Mutations of a minibinder against a gammaproteobacterial toxin

The target was a toxin from Gammaproteobacteria, possibly a single domain of it.

Target sequence: MKKFRLSAAADADLRKIAEYTSQHWGQPQRDAYISELFDAFGRLSDTPEIATRAEGIRAGYRKFPQGSHVIFFRDSDTHSIEIIRVLHKRMDEDAHFSSP

Starting minibinder sequence: MEVEIEIDLGDNPRATSKDPNYTPRILAVLSDGSTLTAYLILRKKDEPTPVGVPIRTDDPNAKTVKATVDLD

In silico complex, binder last:
Amino acid sequence: MKKFRLSAAADADLRKIAEYTSQHWGQPQRDAYISELFDAFGRLSDTPEIATRAEGIRAGYRKFPQGSHVIFFRDSDTHSIEIIRVLHKRMDEDAHFSSP
Amino acid sequence: MEVEIEIDLGDNPRATSKDPNYTPRILAVLSDGSTLTAYLILRKKDEPTPVGVPIRTDDPNAKTVKATVDLD
């Protein structure tokens, strides 16, 4: 499974998701949901073409829905991606991208 | 560069690094009956952009996992 980079904002997004899911559904469900997000990050690192271009946000950004969230990422170099944000589907707005 | 990580699996799973400049954090641990996967965030001291690293072993009942992570 391929490694990937996270922006500081995406790291914070993941921490909040983990806290929320643990509080509302408990630790086993948190672990399952986080594993699905990581698996998606790996798939995007391997085959970024499965994601939709997010031109309305920034050139070069792509987005991919996973569970209740949308993963926003970009190419980081020739062999890696950077996860920029992981936002809930109802928060998929331009106002969340102030400084990627 | 390579970072050696030790993962202790129990009631409170935790990971440590031999290199004190790196701090691993476990986000999730799943076993599917054949493998166990630990999903880590690995942060270098004073760096704002950590790396996500899945560590997998073929022992679904492992209590300790040791791994070497190659960071480019």

All structures and binding outcomes here were computed predictions, and none was measured in an experiment.

The first mutant was R25Y+L30Y. Binder R25 had formed a salt bridge with target D11 while lying against the like-charged target R15, and binder L30 had rested on target D31, A32 and S35. Predicted affinity was essentially unchanged, so the starting design remained the incumbent. Both tyrosines kept the old packing. Losing the salt bridge may have been offset by relief of the charge repulsion.

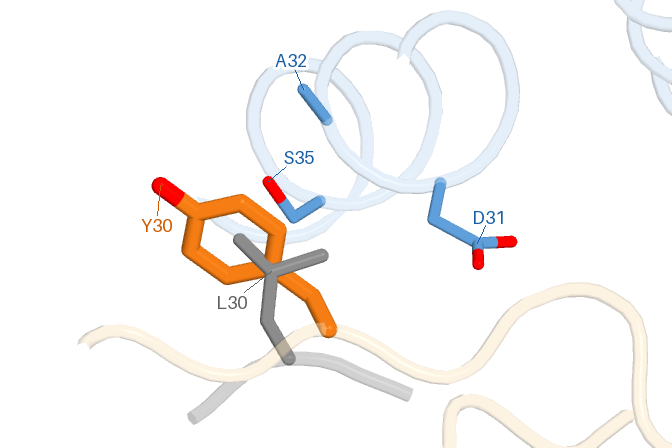
L30Y beside target D31, A32 and S35, with the old side chain gray, the new one orange and target residues blue. Dashes in these pictures mark polar contacts in a single prediction; the description keeps to bonds found in a majority of the models.

In R25Q+L27F+P48A+L71F, the replaced L27 had contacted hydrophobic target L14, I34 and F38, while binder R25 had paired with target D11, and binder P48 and L71 had been peripheral. The mutant ranked lower. Binder Q25 found no steady partner, and binder F27 exchanged target I34 for R15. The ring may have suited this patch less well, though no mutation was isolated.

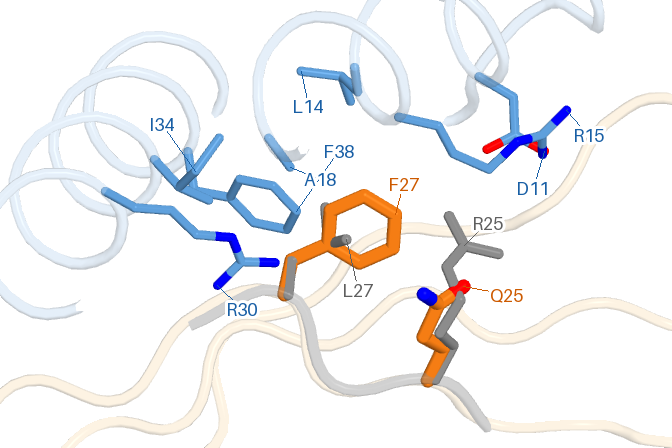
L27F and R25Q with target D11, L14, R15, I34 and F38.

A28G+P50S changed an alanine lying against target D31 and I34 and a proline lying against target L6 and D11. Predicted affinity increased greatly, and this mutant became the incumbent. Binder S50 kept the backbone hydrogen bond to target L6 and added a hydrogen bond to target D11. On either side of the glycine, the backbones of binder L27 and V29 gained bonds to target R30 and D31. Removing the methyl group probably let this strand approach the target helix, but either mutation could have driven the gain.

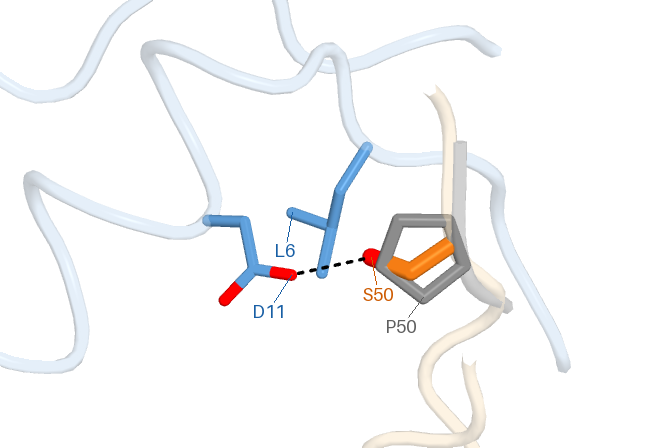
P50S next to target L6 and D11.

Next came L27A+Y39F+V51I+D70L. Binder L27 had touched target L14 and I34, binder Y39 had hydrogen-bonded to target S35, and the other two had contacted target K3. Predicted affinity decreased. The alanine reached only target F38 and lost the backbone bond to target R30, while the phenylalanine kept its packing without the hydrogen bond. Reduced coverage of the hydrophobic patch was a plausible cause.

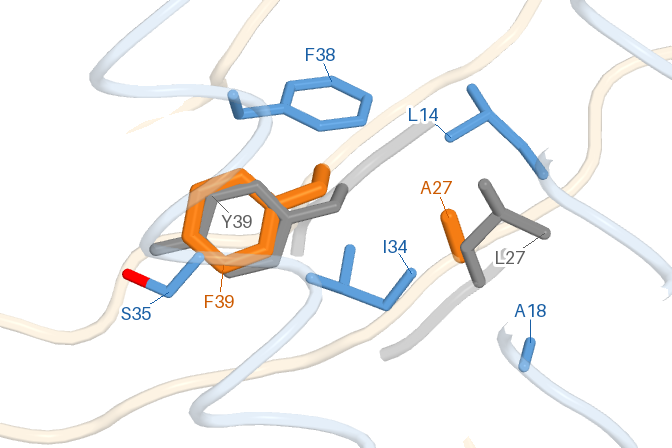
L27A and Y39F with target L14, I34, S35 and F38.

G28D+V29S+V51K+D72N altered the glycine near target R30, the valine whose backbone bonded to target D31, and two residues by target K3. It ranked far lower. Binder D28 formed a salt bridge with target R30 but sat near the negative target D31. The backbone bonds to target D31 and A8 disappeared, as did the bond from binder S50 to target D11. Bulk and charge at binder position 28 may have displaced the strand.

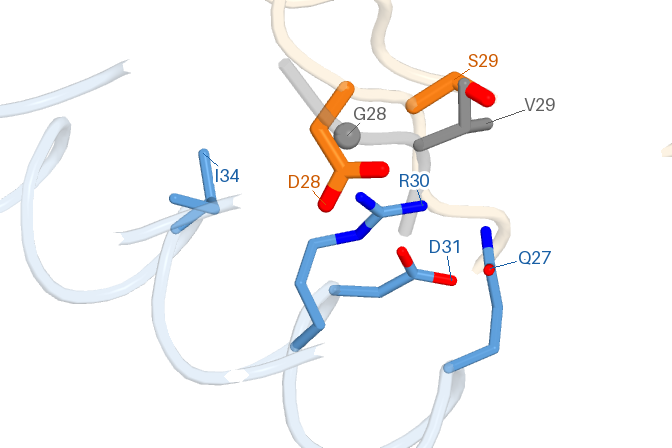
G28D and V29S near target Q27, R30, D31 and I34.

R25Y+Y39S replaced the arginine paired with target D11 and the tyrosine covering target I34, S35 and F38. The ranking hardly moved, and the incumbent stayed. Binder S39 touched only target F38, but binder L27 gained packing against target R15 and F38, which may have compensated. Neither original side chain appeared essential.

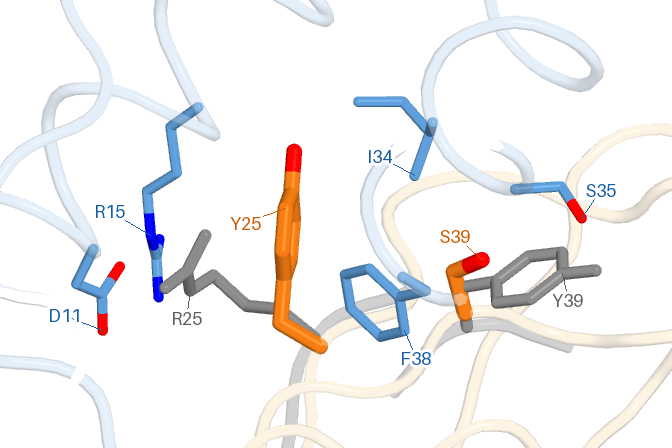
Y39S and R25Y with target D11, R15, I34, S35 and F38.

L27H+I41T+V53M+D72T changed residues that had contacted target L14 and I34, L6, M1 and K3, and marginally K3, respectively. Predicted affinity decreased sharply, and the binder could not be placed reliably. No contacts were available to explain this, though making two hydrophobic contact residues polar was a possible cause.

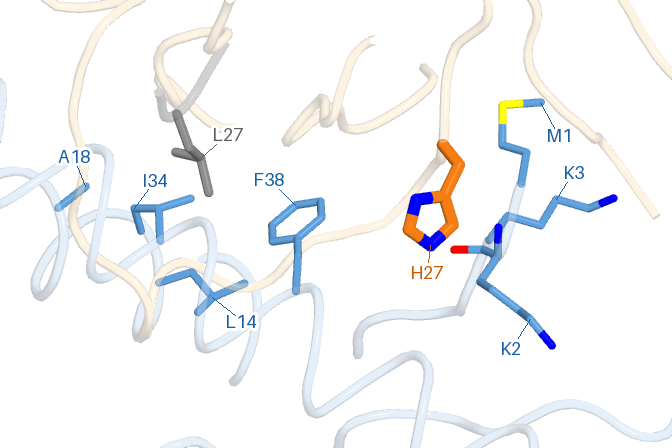
L27H overlaid on the incumbent's pose, with target L14, A18, I34 and F38.

In R25W+G52D, the arginine had paired with target D11, and the glycine had shared a backbone hydrogen bond with target F4. This mutant ranked far lower, with no dependable binding geometry. Since binder position 25 had accepted tyrosine, suspicion fell on the aspartate, whose charge would have faced hydrophobic target residues.

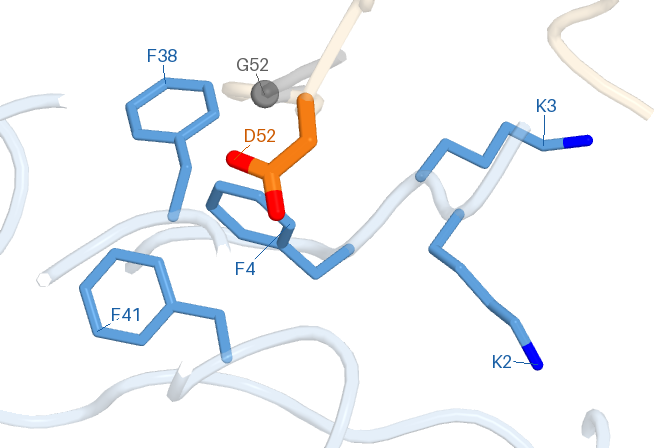
G52D superimposed on the incumbent's pose, near target F4, F38 and F41.

R25D+Y39F+V51F+P54Q replaced partners of target D11, S35, K3 and F38, respectively. Predicted affinity held about level, and the mutations were not kept. Binder R43 took over the salt bridge to target D11, binder F51 lay against target R5, and binder Q54 made a backbone bond with target K2. These gains may have balanced the lost contacts.

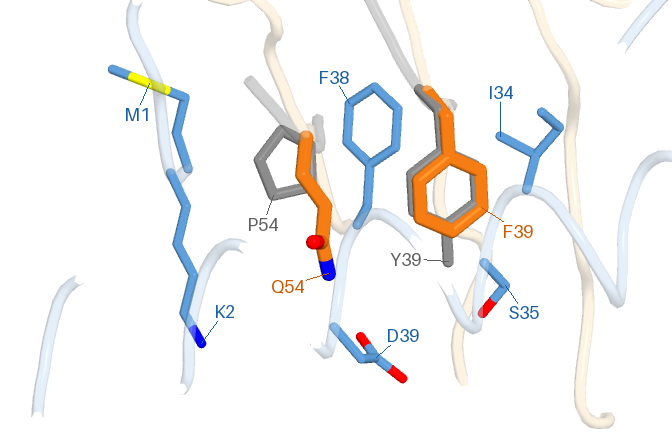
Y39F and P54Q with target M1, K2, I34, S35 and F38.

L27R+L40F+S50N+P54A changed the leucine on target L14 and I34, the serine bonded to target L6 and D11, and two residues near target F38. A large decrease in predicted affinity followed, and the binding mode was uncertain. A charge in the hydrophobic patch or the loss of the serine could have been responsible.

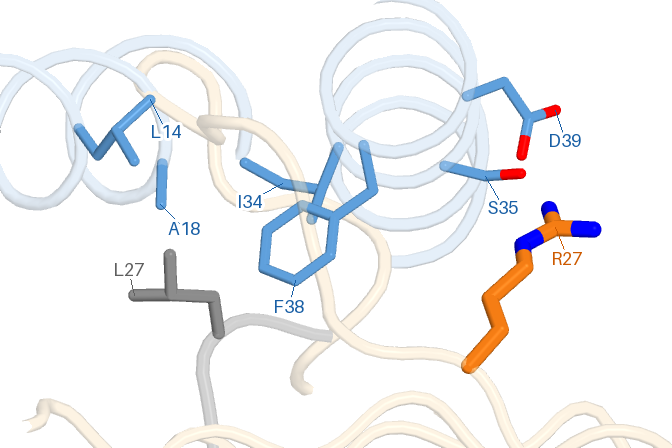
L27R laid onto the incumbent's pose, among target L14, A18, I34 and F38.

R25Q+L27Y+S50M+G52I replaced two partners of target D11, the leucine on target L14 and I34, and the glycine bonded to target F4. It ranked far below the incumbent and gave no trustworthy complex. Disturbing the contacts with the target's helices and its strand together may have been too much.

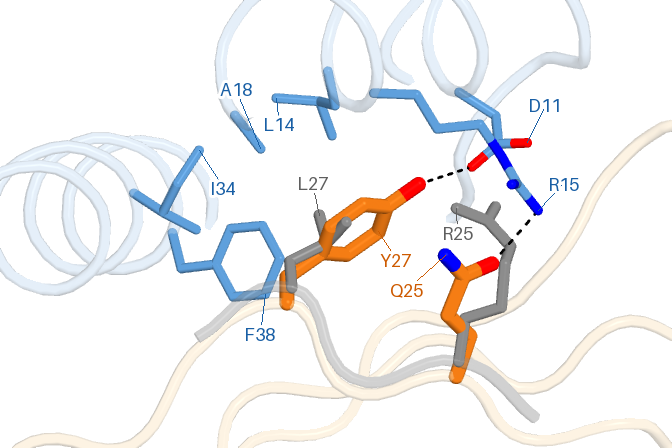
L27Y and R25Q beside target D11, L14, R15 and I34.

L30R+S50P changed a leucine touching target D31 and restored proline where serine had bonded to target D11. Predicted affinity decreased. The new arginine contacted target A32 and S35. The proline kept the backbone bond to target L6 but could not hydrogen-bond to target D11, and binder P48 lost its bond to target A8. This suggested that the serine had contributed to the earlier gain.

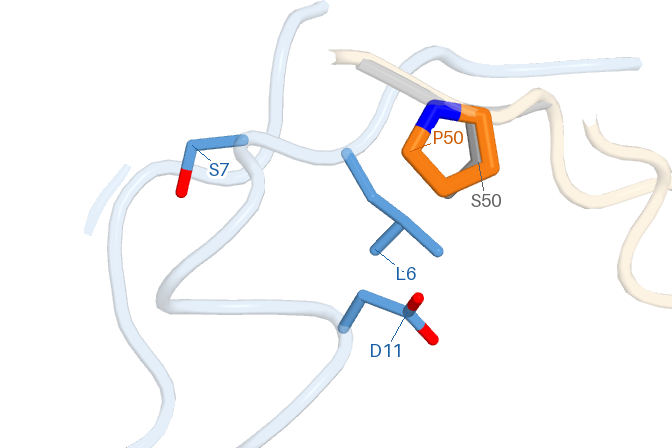
S50P with target L6, S7 and D11.

In L27Y+P48I+T49Q+V53W, the old residues had respectively touched target L14 and I34, bonded to target A8, grazed target E82, and rested on target M1 and K3. The mutant ranked lower. Binder Y27 and Q49 gained hydrogen bonds to target D11 and E82, but the bonds to target A8 and S35 were lost, along with some packing. The new polar contacts apparently did not repay those losses.

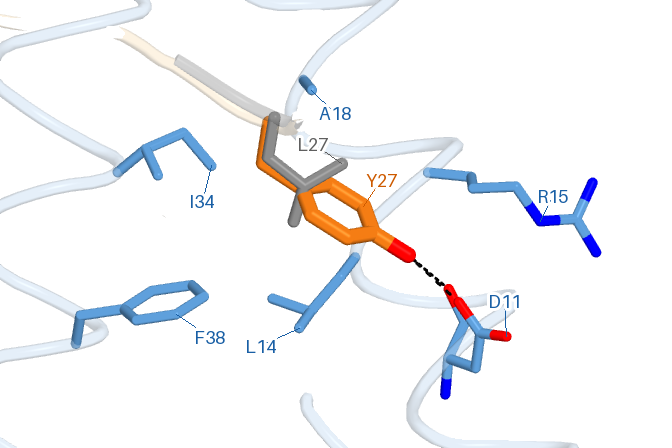
L27Y among target D11, L14, R15 and I34.

P48F+T49L+G52F+D72W replaced the proline and glycine whose backbones bonded to target A8 and F4, plus two peripheral residues. Predicted affinity decreased steeply, and no reliable placement emerged. Several larger side chains may have disrupted the pairing with the target strand, although blame could not be assigned to any one.

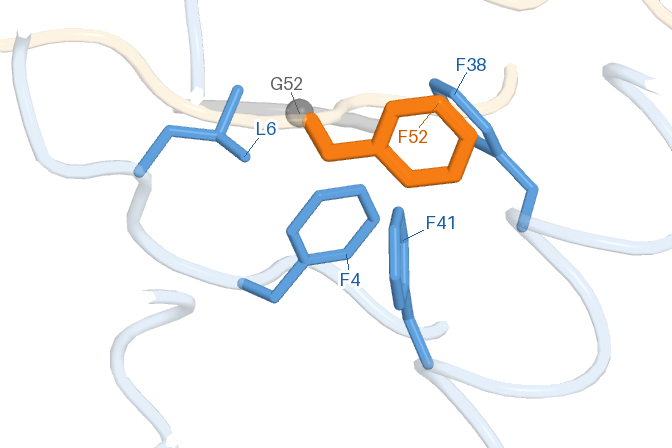
G52F overlaid on the incumbent's pose, facing target F4, L6, F38 and F41.

R25E+L30R+V51I+L71V changed the arginine beside target D11 and R15, the leucine on target D31, and two residues near target K3. It ranked higher and became the incumbent. Binder R43 formed a salt bridge with target D11, though it too lay near target R15, and binder V71 made a backbone bond to target R5. Binder R30 rested on target A32, binder I51 stayed on target K3, and binder E25 only brushed target R15. The rearranged charges and added backbone bond may have helped together, since similar contacts had appeared separately without a gain.

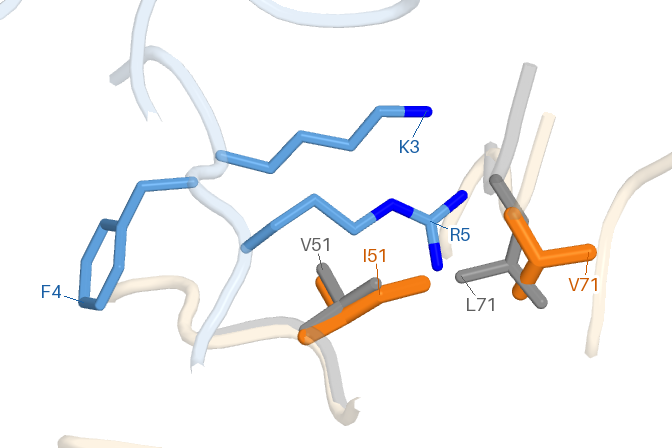
V51I and L71V alongside target K3, F4 and R5.

L27A+R30K shortened the leucine on target I34 and replaced the arginine on target A32. Predicted affinity decreased. The lysine formed a salt bridge with target D39, but the alanine shifted to target F38, and the hydrogen bonds to target D31 and S35 were lost. As before, alanine seemed too small to hold this region in place.

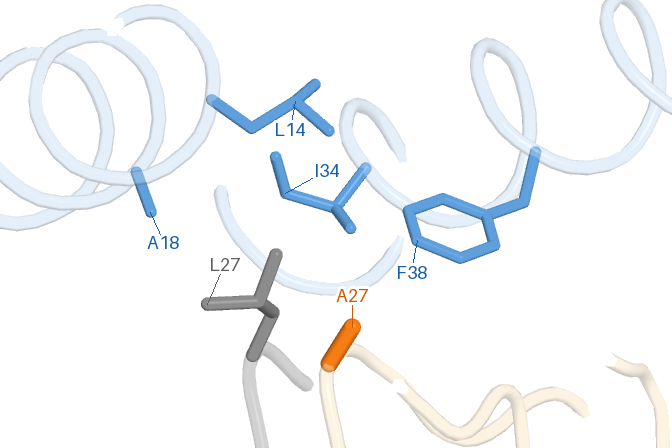
L27A with target L14, A18, I34 and F38.

G52L+R56Y replaced the glycine bonded to target F4 and an arginine that had scarcely reached target M1. It ranked about level, so the incumbent was retained. Binder L52 kept the backbone bond and nestled against target L6, F38 and F41, while binder Y56 made little contact. Lost packing and a lost salt bridge at target K3 may have cancelled any benefit. Evidently the position had room for a side chain, so size alone did not explain the earlier results there.

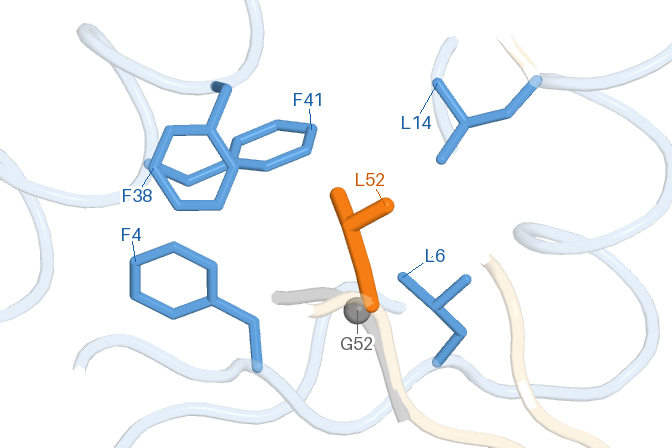
G52L among target F4, L6, L14, F38 and F41.

The best design carried R25E+A28G+L30R+P50S+V51I+L71V. It ranked far higher than the start, and its interface was predicted with confidence.

Final sequence: MEVEIEIDLGDNPRATSKDPNYTPEILGVRSDGSTLTAYLILRKKDEPTSIGVPIRTDDPNAKTVKATVDVD

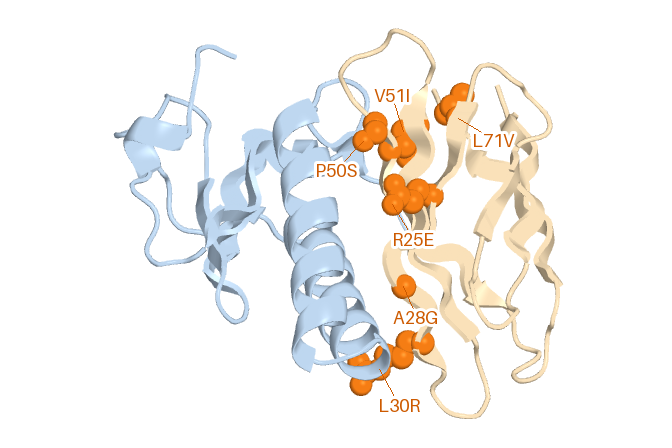
The final complex, with the target pale blue, the binder pale orange and side chains that differ from the start as orange spheres.

Overall, the predictions favored a binder that ran along the target's N-terminal segment, with backbone bonds from binder P48, S50 and G52 to target A8, L6 and F4, supported by binder residues 70 to 72 at target K3 and R5. Target D11 was best served by a small hydrogen-bond donor, binder S50, and by a salt bridge from binder R43. Against the target helices, the preferred arrangement was a medium-sized hydrophobic residue, binder L27, next to glycine at 28, with flanking backbone bonds to target R30 and D31. Binder Y39, I41 and P54 supplied further packing, although position 39 accepted substitutions, as did 25, 30 and 51.

The predictions disfavored every mutant that replaced binder L27, G28, P48 or S50, whether with smaller, larger or charged side chains. Binder position 52 accepted glycine or leucine, whereas mutants carrying aspartate, isoleucine or phenylalanine there ranked far lower. Because every mutant combined several mutations, these preferences for individual positions remained inferences.